The binder in these designs covered a mostly helical surface of a bacterial DUF721 domain-containing protein. On this surface, valines, a leucine, an isoleucine and a tryptophan lay among lysines and acidic residues. The binder was a nanobody, numbered here sequentially along its chain, as is the target. All structures and binding effects were computed, and none was measured.

Target sequence: MEKLNQSIKTLLNNHGLEKGVQQNTAVVVWDAVVGEKVSQNTKPISVEHGVITVSVSNPTWRQELLFKQQDIIKQLNNKLGKNTIKEIRFI

Starting nanobody: QVQLVESGGGLAQAGGSLRLSCAASGRTFSSYSMAWFRQPPGKEREFVAAGGDIGQPPYYADSVKGRFTISRDNAKNTVYLQMNSLKPEDTAVYYCAATSGIGWSHEDFYDYWGQGTQVTVSS

Computed backbone of the complex, before any changes:
């Protein structure tokens, strides 16, 4: 019973519940790091394998966001309390 | 909301120094990133300096690096731009800008702007 329950919890986490929690946390942390104006023009979509995918509605802004990518990653991880994010993908 | 007032502009000789101040009013000054921009006569507004706040080292436009220093006094709700080794090409209206979150080098990313202070550097 204990091993089966552990396997069920692991399976549920792998299939989306943990992923949903990561996505909600990433949105809150993203908005805090990039600020109100940028958050109104960007949207974090997903976090998979340390890669946060962010939609950017203004293509001119993509260059500035890429330029600041390492600063953004550092601040995201500071807010998360660990080195969770390794890369930002802009789409 | 944040209101920004620049001061410290004026006339300087080439090679001289000026210190600009930007006083911020509002309840959340410590949560805002501040930057300096300038608009030379007949040119577009351009980035000068930002950073020196939460987790972000100061950074500068190449044209002012090594000559200008941004600093911040949270107790006075004030950001400074120390301008040394001034050149005639530093002549511009200098603007203080603010946004929540990290600082940026592009003016489109800033929500709040001061009215500007004129700096004129004569040869």
């Amino acid at each position: 019973m204990e091993k089966l329950n552990q396997s069920i919890k692991t399976l549920l986490n792998n299939h989306g519940l943990e992923k949903g929690v990561q996505q909600n946390t990433a949105v809150v942390v993203w908005d805090a790091v990039v600020g109100e104006k940028v958050s109104q023009n960007t949207k974090p979509i997903s976090v998979e394998h340390g890669v946060i995918t962010v939609s950017v509605s203004n293509p001119t802004w993509r260059q500035e966001l890429l330029f600041k990518q390492q600063d953004i990653i550092k601040q995201l991880n500071n807010k998360l309390g660990k080195n969770t994010i390794k890369e930002i993908r802009f789409i | 909301q944040v209101q920004l007032v620049e001061s410290g502009g004026g006339l300087a000789q080439a090679g001289g120094s000026l210190r600009l101040s930007c006083a911020a009013s509002g309840r959340t000054f410590s949560s805002y990133s501040m930057a300096w921009f300038r608009q030379p006569p007949g040119k577009e507004r351009e980035f000068v300096a930002a950073g020196g706040d939460i987790g972000q080292p100061p950074y500068y436009a190449d044209s002012v690096k090594g000559r200008f220093t941004i600093s911040r006094d949270n107790a006075k709700n004030t950001v400074y731009l120390q301008m040394n080794s001034l050149k005639p090409e530093d002549t511009a209206v200098y603007y203080c800008a603010a946004t929540s979150g990290i600082g940026w080098s592009h003016e489109d990313f800033y929500d709040y702007w001061g009215q500007g202070t004129q700096v004129t550097v004569s040869s």

The nanobody's CDR3 loop made most of the initial contacts, with some help from CDR2. Each design below made substitutions in the best nanobody so far, called the reference, and was compared with it.

## Design 1: position 103

The first substitution was glycine 103 to serine, in CDR3, where the glycine had only grazed target Lys68. The predicted verdict was beneficial, and this design became the reference. Ser103 formed a hydrogen bond to that lysine involving the backbone. Serine is less flexible than glycine, so it may have steadied the loop.

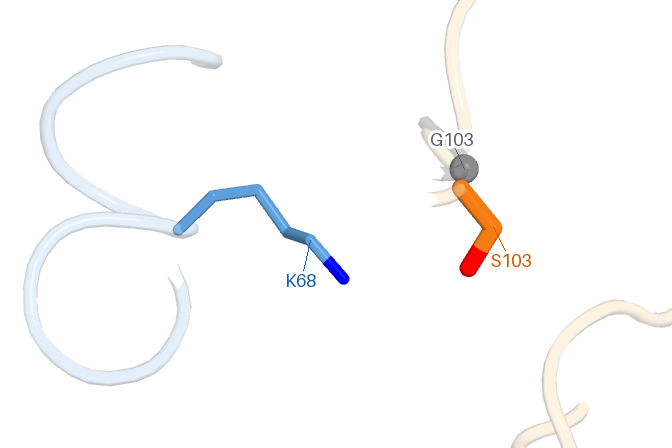
Glycine 103 (gray) to serine (orange), with target Lys68 (blue). The close-ups each come from a single predicted structure, whose polar contacts are dashed; only those that persist from model to model count as bonds in the text.

## Design 2: position 55

In CDR2, glycine 55 to glutamate replaced a residue in faint contact with target Lys74 and Gln75. The modelled interaction was essentially unaffected, and the reference stood. Glu55 lay against Gln75 and hydrogen-bonded to it, but such polar contacts may only repay the cost of displacing water.

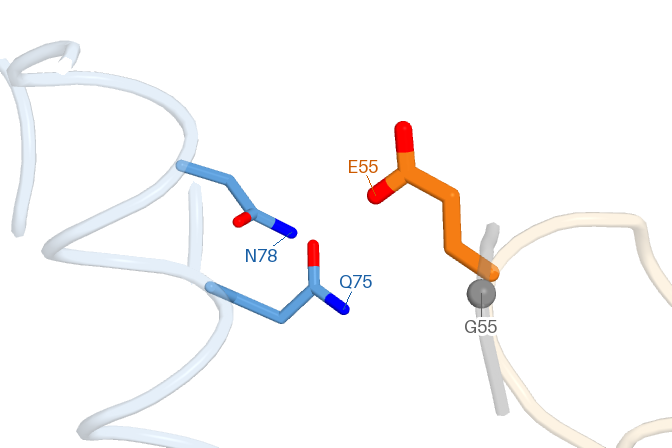
Glycine 55 to glutamate, with target Gln75 and Asn78.

## Design 3: positions 53, 100 and 104

This design combined aspartate 53 to asparagine in CDR2 with serine 100 to glycine and tryptophan 104 to phenylalanine in CDR3. Asp53 had no lasting contact, Ser100 skimmed target Ala32, Gly35 and Glu36, and Trp104 nestled among target Val34, Val38, Glu64, Leu65, Lys68 and Ile72.

Binding was expected to decrease, so the reference was kept. Phe104 fell short of target Val34 and Ile72, and binder Ser103 lost its hydrogen bond. The smaller ring probably filled the site less well, though the new glycine could also have loosened the loop.

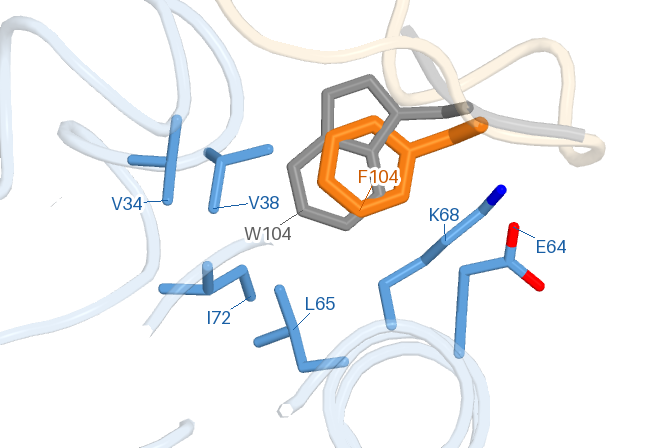
Tryptophan 104 to phenylalanine, with target Val34, Val38, Glu64, Leu65, Lys68 and Ile72.

## Design 4: positions 56, 104 and 109

Glutamine 56 to phenylalanine in CDR2 accompanied tryptophan 104 to tyrosine and phenylalanine 109 to leucine in CDR3. Gln56 had brushed target Lys68 and Asp71, Trp104 occupied the site just described, and Phe109 rested on target Val38, Trp61 and Glu64.

The computed outcome was an improvement, and all three substitutions entered the reference. Phe56 lay across target Asp71, Lys74 and Gln75, while Leu109 kept its predecessor's partners. Tyr104 retained most of the tryptophan's packing and added a hydrogen bond to the backbone of target Val34. Binder Ile102 shifted its packing from target Val33 to Lys68 and Ile72. Both the hydroxyl and the broader CDR2 contact plausibly helped, but neither was tested alone.

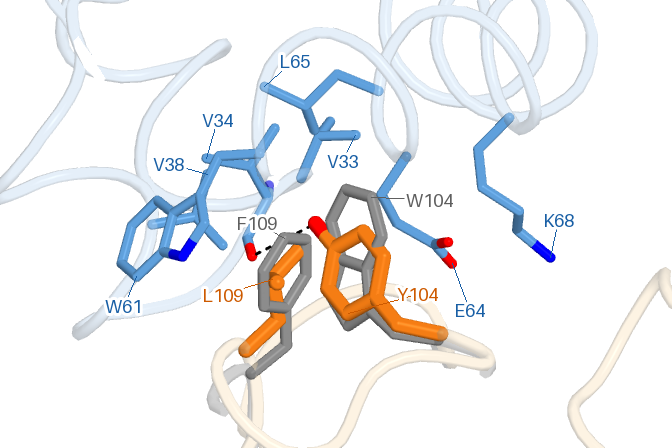
Tryptophan 104 to tyrosine and phenylalanine 109 to leucine, with target residues including Val34, Val38, Trp61 and Glu64.

## Design 5: positions 54 and 104

Isoleucine 54 to tyrosine, in CDR2, was paired with tyrosine 104 to isoleucine. Ile54 had scarcely reached target Gln75, whereas Tyr104 was bonded to target Val34. This was a large downgrade to predicted binding and was discarded. The nanobody could not be placed reliably, so the new contacts were unknown. Losing the ring and hydroxyl at 104 was one plausible cause.

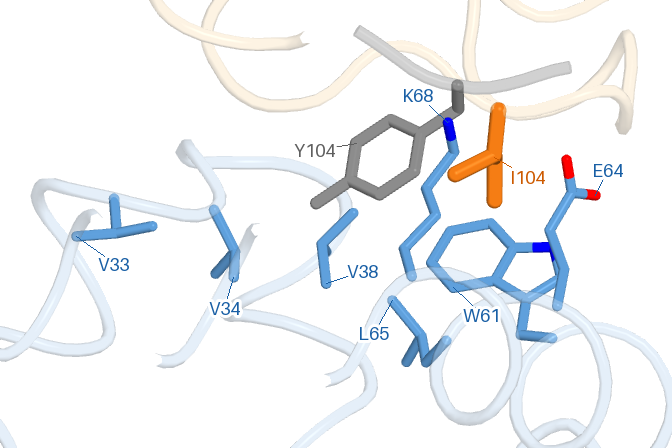
Tyrosine 104 to isoleucine, with target residues including Val34, Val38 and Leu65.

## Design 6: positions 56, 103 and 104

The substitutions were phenylalanine 56 to arginine, serine 103 to leucine and tyrosine 104 to leucine. Phe56 had covered target Asp71, Lys74 and Gln75, while Ser103 and Tyr104 bonded to target Lys68 and Val34, respectively. Following these changes, predicted binding was sharply reduced, and the reference stayed. No trustworthy arrangement of the complex emerged. Hydrophobicity alone may have been insufficient at 104, although the other substitutions could have shared the blame.

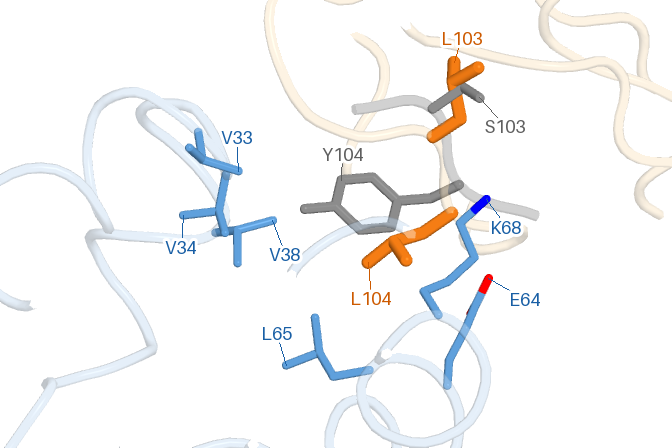
Tyrosine 104 to leucine and serine 103 to leucine, with target residues including Val34, Leu65 and Lys68.

## Design 7: positions 104 and 109

Tyrosine 104 to phenylalanine came with leucine 109 to phenylalanine. Tyr104 had bonded to the backbone of target Val34, and Leu109 touched target Val38, Trp61 and Glu64. The computed verdict was strongly detrimental, and neither was kept.

Phe109 held the same partners, but Phe104 lost both the bond and the packing with Val34. Binder His106 also lost its packing against target Glu64, and binder Asp111 its bond to the backbone of target Lys37. Since earlier references had carried Phe109, the missing hydroxyl was the likelier cause.

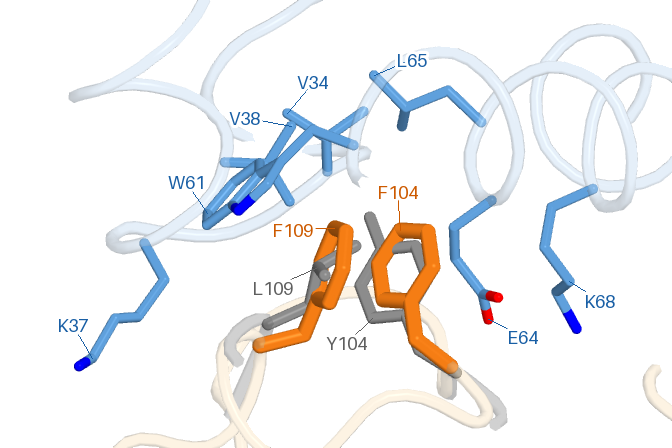
Tyrosine 104 to phenylalanine and leucine 109 to phenylalanine, with target residues including Val34, Val38, Trp61 and Glu64.

## Design 8: position 55

Glycine 55 to glutamate was tried on the newer reference, where the glycine just reached target Lys74. The predicted interaction was about the same, and the reference remained. Glu55 made only glancing contact with target Lys74, Gln75 and Asn78, and formed no salt bridge despite the nearby positive charge.

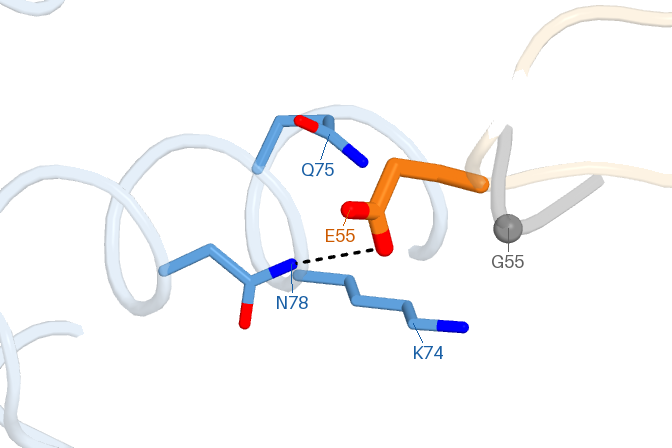
Glycine 55 to glutamate, with target Lys74, Gln75 and Asn78.

## Design 9: position 53

Aspartate 53 to serine removed a charge from a residue with no persistent target contact. Binding was expected to stay level with the reference, which was retained. Ser53 found no partner either, which probably explained the indifference.

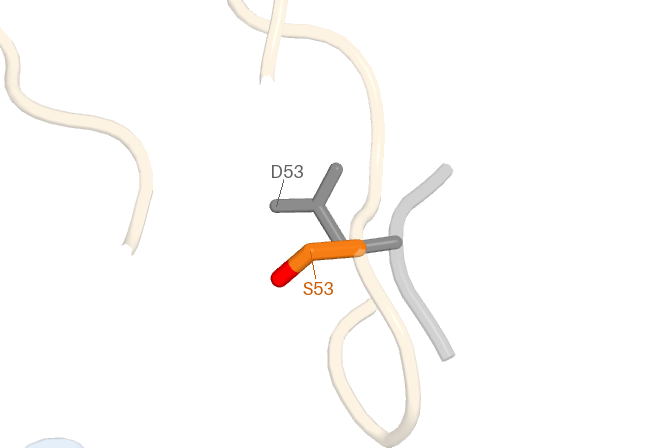
Aspartate 53 to serine, with no target residue near enough to draw.

## Design 10: positions 59 and 104

Tyrosine 59 to isoleucine, in CDR2, joined tyrosine 104 to asparagine. These tyrosines had hydrogen-bonded to target Lys68 and Val34, respectively. The predicted outcome was a heavy loss, and the design was dropped. Its placement on the target was too uncertain to interpret. Chemically, isoleucine's side chain cannot hydrogen-bond, and asparagine probably lacked the reach and bulk to replace Tyr104.

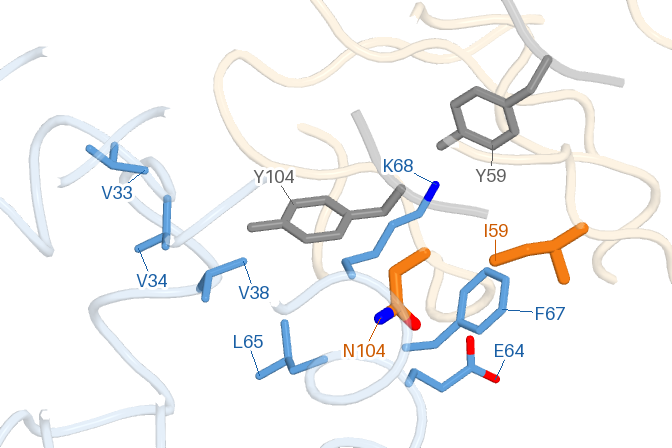
Tyrosine 104 to asparagine and tyrosine 59 to isoleucine, with target residues including Val34, Phe67 and Lys68.

## Design 11: positions 55 and 103

Glycine 55 to glutamate was combined with serine 103 to proline. Gly55 had grazed target Lys74, and Ser103 had a backbone hydrogen bond with target Lys68. The pair was an upgrade to modelled binding and became the reference.

Pro103 preserved that bond, while Glu55 only brushed target Lys74 and Gln75. Because Glu55 alone had been neutral, proline probably made the difference, perhaps by stiffening the loop in its bound shape. The contacts did not explain the gain, since binder Phe56 and Tyr104 actually lost packing against target Lys74 and Lys68, respectively.

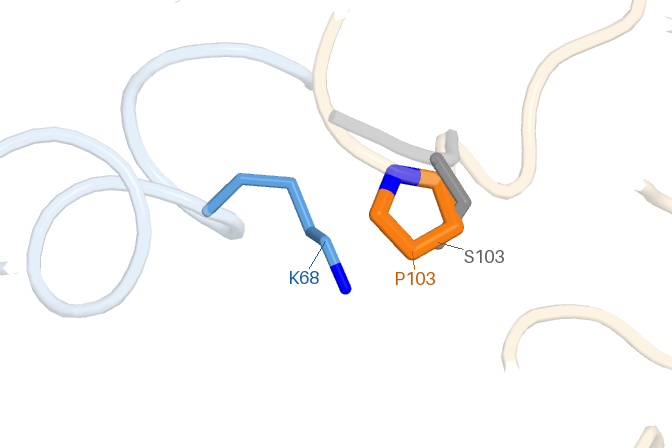
Serine 103 to proline, with target Lys68.

## Design 12: positions 102 and 103

Isoleucine 102 to tryptophan and proline 103 to glutamine altered adjacent CDR3 residues. Ile102 had bonded backbone to backbone with target Val33 and leaned on target Lys68 and Ile72, while Pro103 bonded to the same lysine. Following these substitutions, computed binding was greatly reduced, and both were rejected.

Trp102 kept the backbone bond but traded target Ile72 for the polar Asp71 and Gln75. Gln103 lost the bond to target Lys68, and binder Phe56 left target Gln75. The bulky ring may have crowded this region just as the loop lost proline's restraint.

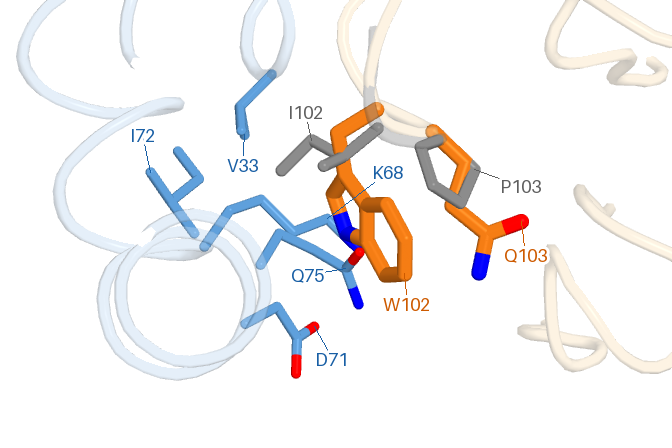
Isoleucine 102 to tryptophan and proline 103 to glutamine, with target Val33, Lys68, Asp71, Ile72 and Gln75.

## Design 13: positions 103 and 111

Proline 103 to lysine came with aspartate 111 to glutamine, also in CDR3. Pro103 had bonded to target Lys68, and Asp111 to the backbone of target Lys37, close to the like charge of target Glu36. The predicted interaction suffered, so the reference held.

Lys103 kept the backbone bond. Gln111 removed the charge conflict but merely rested against target Lys37, and binder Tyr59 lost its bond to target Lys68. Lost hydrogen bonds and a more flexible loop may have outweighed any electrostatic relief.

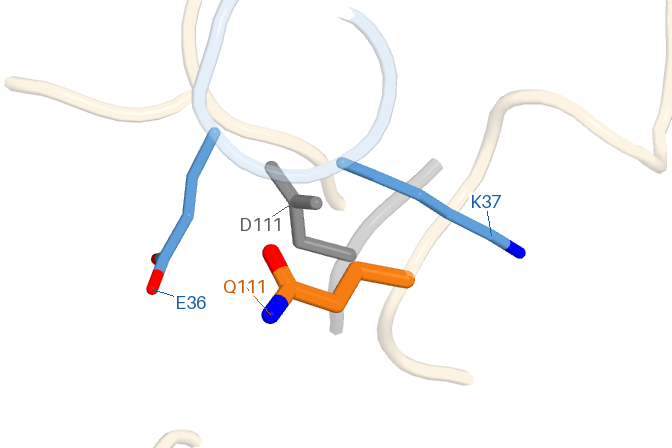
Aspartate 111 to glutamine, with target Glu36 and Lys37.

## Design 14: positions 56, 100 and 107

This design changed phenylalanine 56 to asparagine, serine 100 to threonine and glutamate 107 to serine. Phe56 had lain against target Asp71 and Gln75, Ser100 bonded to the backbone of target Glu36, and Glu107 in CDR3 had no stable partner. The predicted effect was inconsequential, leaving the reference in place. Asn56 hydrogen-bonded to target Gln75, possibly offsetting the lost packing. Thr100 preserved serine's bond, and Ser107 remained unengaged.

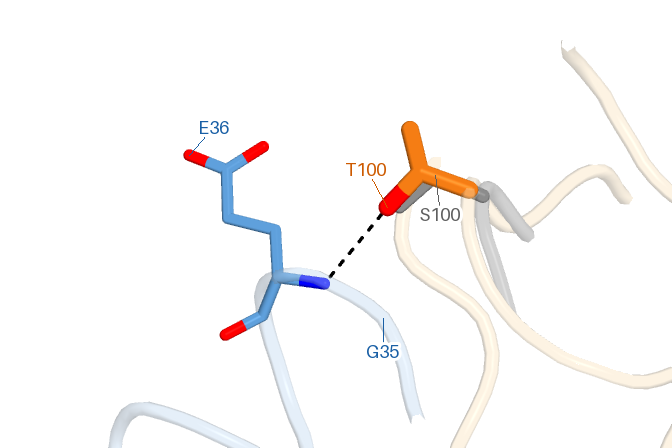
Serine 100 to threonine, with target Gly35 and Glu36.

## Design 15: position 31

Serine 31 to arginine changed a CDR1 residue that made no sustained contact. The modelled interaction was essentially unaffected, and the substitution was not adopted. Even the long arginine found no steady partner, suggesting that this position lay outside the interface.

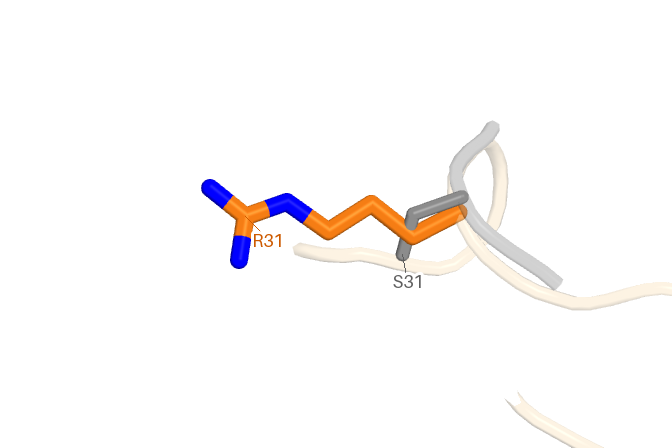
Serine 31 to arginine, with no target residue near enough to draw.

## Design 16: positions 31 and 100

Serine 31 to arginine was paired with serine 100 to threonine. Ser31 had been unengaged, while Ser100 bonded to the backbone of target Glu36. Binding was expected to stay level, and the reference was unchanged. Arg31 again lacked a partner, and Thr100 kept the bond, presumably through its hydroxyl. Binder Tyr112 gained a hydrogen bond to target Glu36 without evident benefit.

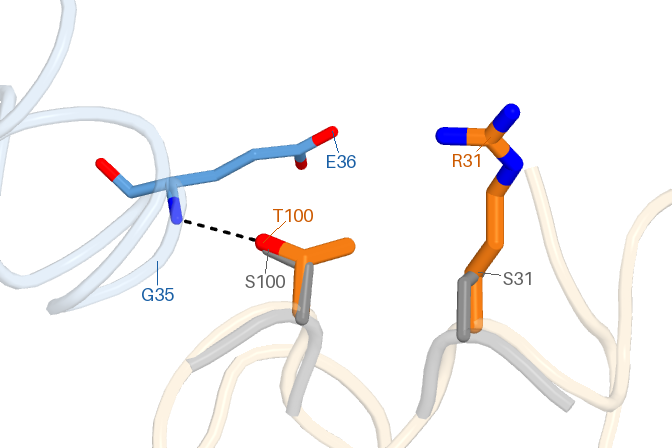
Serine 100 to threonine and serine 31 to arginine, with target Gly35 and Glu36.

## What the predictions favored

Design 11 was the best overall, carrying Glu55, Phe56, Pro103, Tyr104 and Leu109. Its predicted binding was far better than the starting nanobody's, although confidence in its modelled interface was moderate.

Final nanobody: QVQLVESGGGLAQAGGSLRLSCAASGRTFSSYSMAWFRQPPGKEREFVAAGGDIEFPPYYADSVKGRFTISRDNAKNTVYLQMNSLKPEDTAVYYCAATSGIPYSHEDLYDYWGQGTQVTVSS

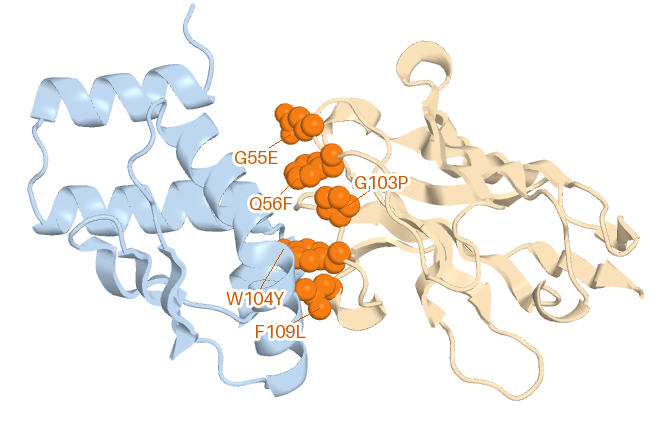
The final complex, with the target pale blue, the binder pale orange and the side chains that differ from the start as orange spheres.

CDR3 carried most of the interface. At binder position 104, the predictions favored an aromatic side chain long enough to reach target Val34, with tyrosine also bonding to its backbone. They favored proline at 103, and retained isoleucine at 102 against target Ile72 and leucine at 109 against target Val38 and Trp61. Around this core, hydrogen bonds linked binder Tyr59 to target Lys68, Ser105 to target Glu64, Asp108 and Asp111 to target Lys37, and serine or threonine at 100 to target Glu36. Position 56 appeared to accept either a packing ring or a hydrogen-bonding amide, while 31, 53, 55 and 107 offered little.

The changes to avoid were all made in combination, so individual blame remained uncertain. Still, the predictions disfavored designs with tryptophan at 102, long side chains at 103, or replacements for Tyr59 or Asp111. Most consistently, they disfavored every design with phenylalanine, leucine, isoleucine or asparagine at 104.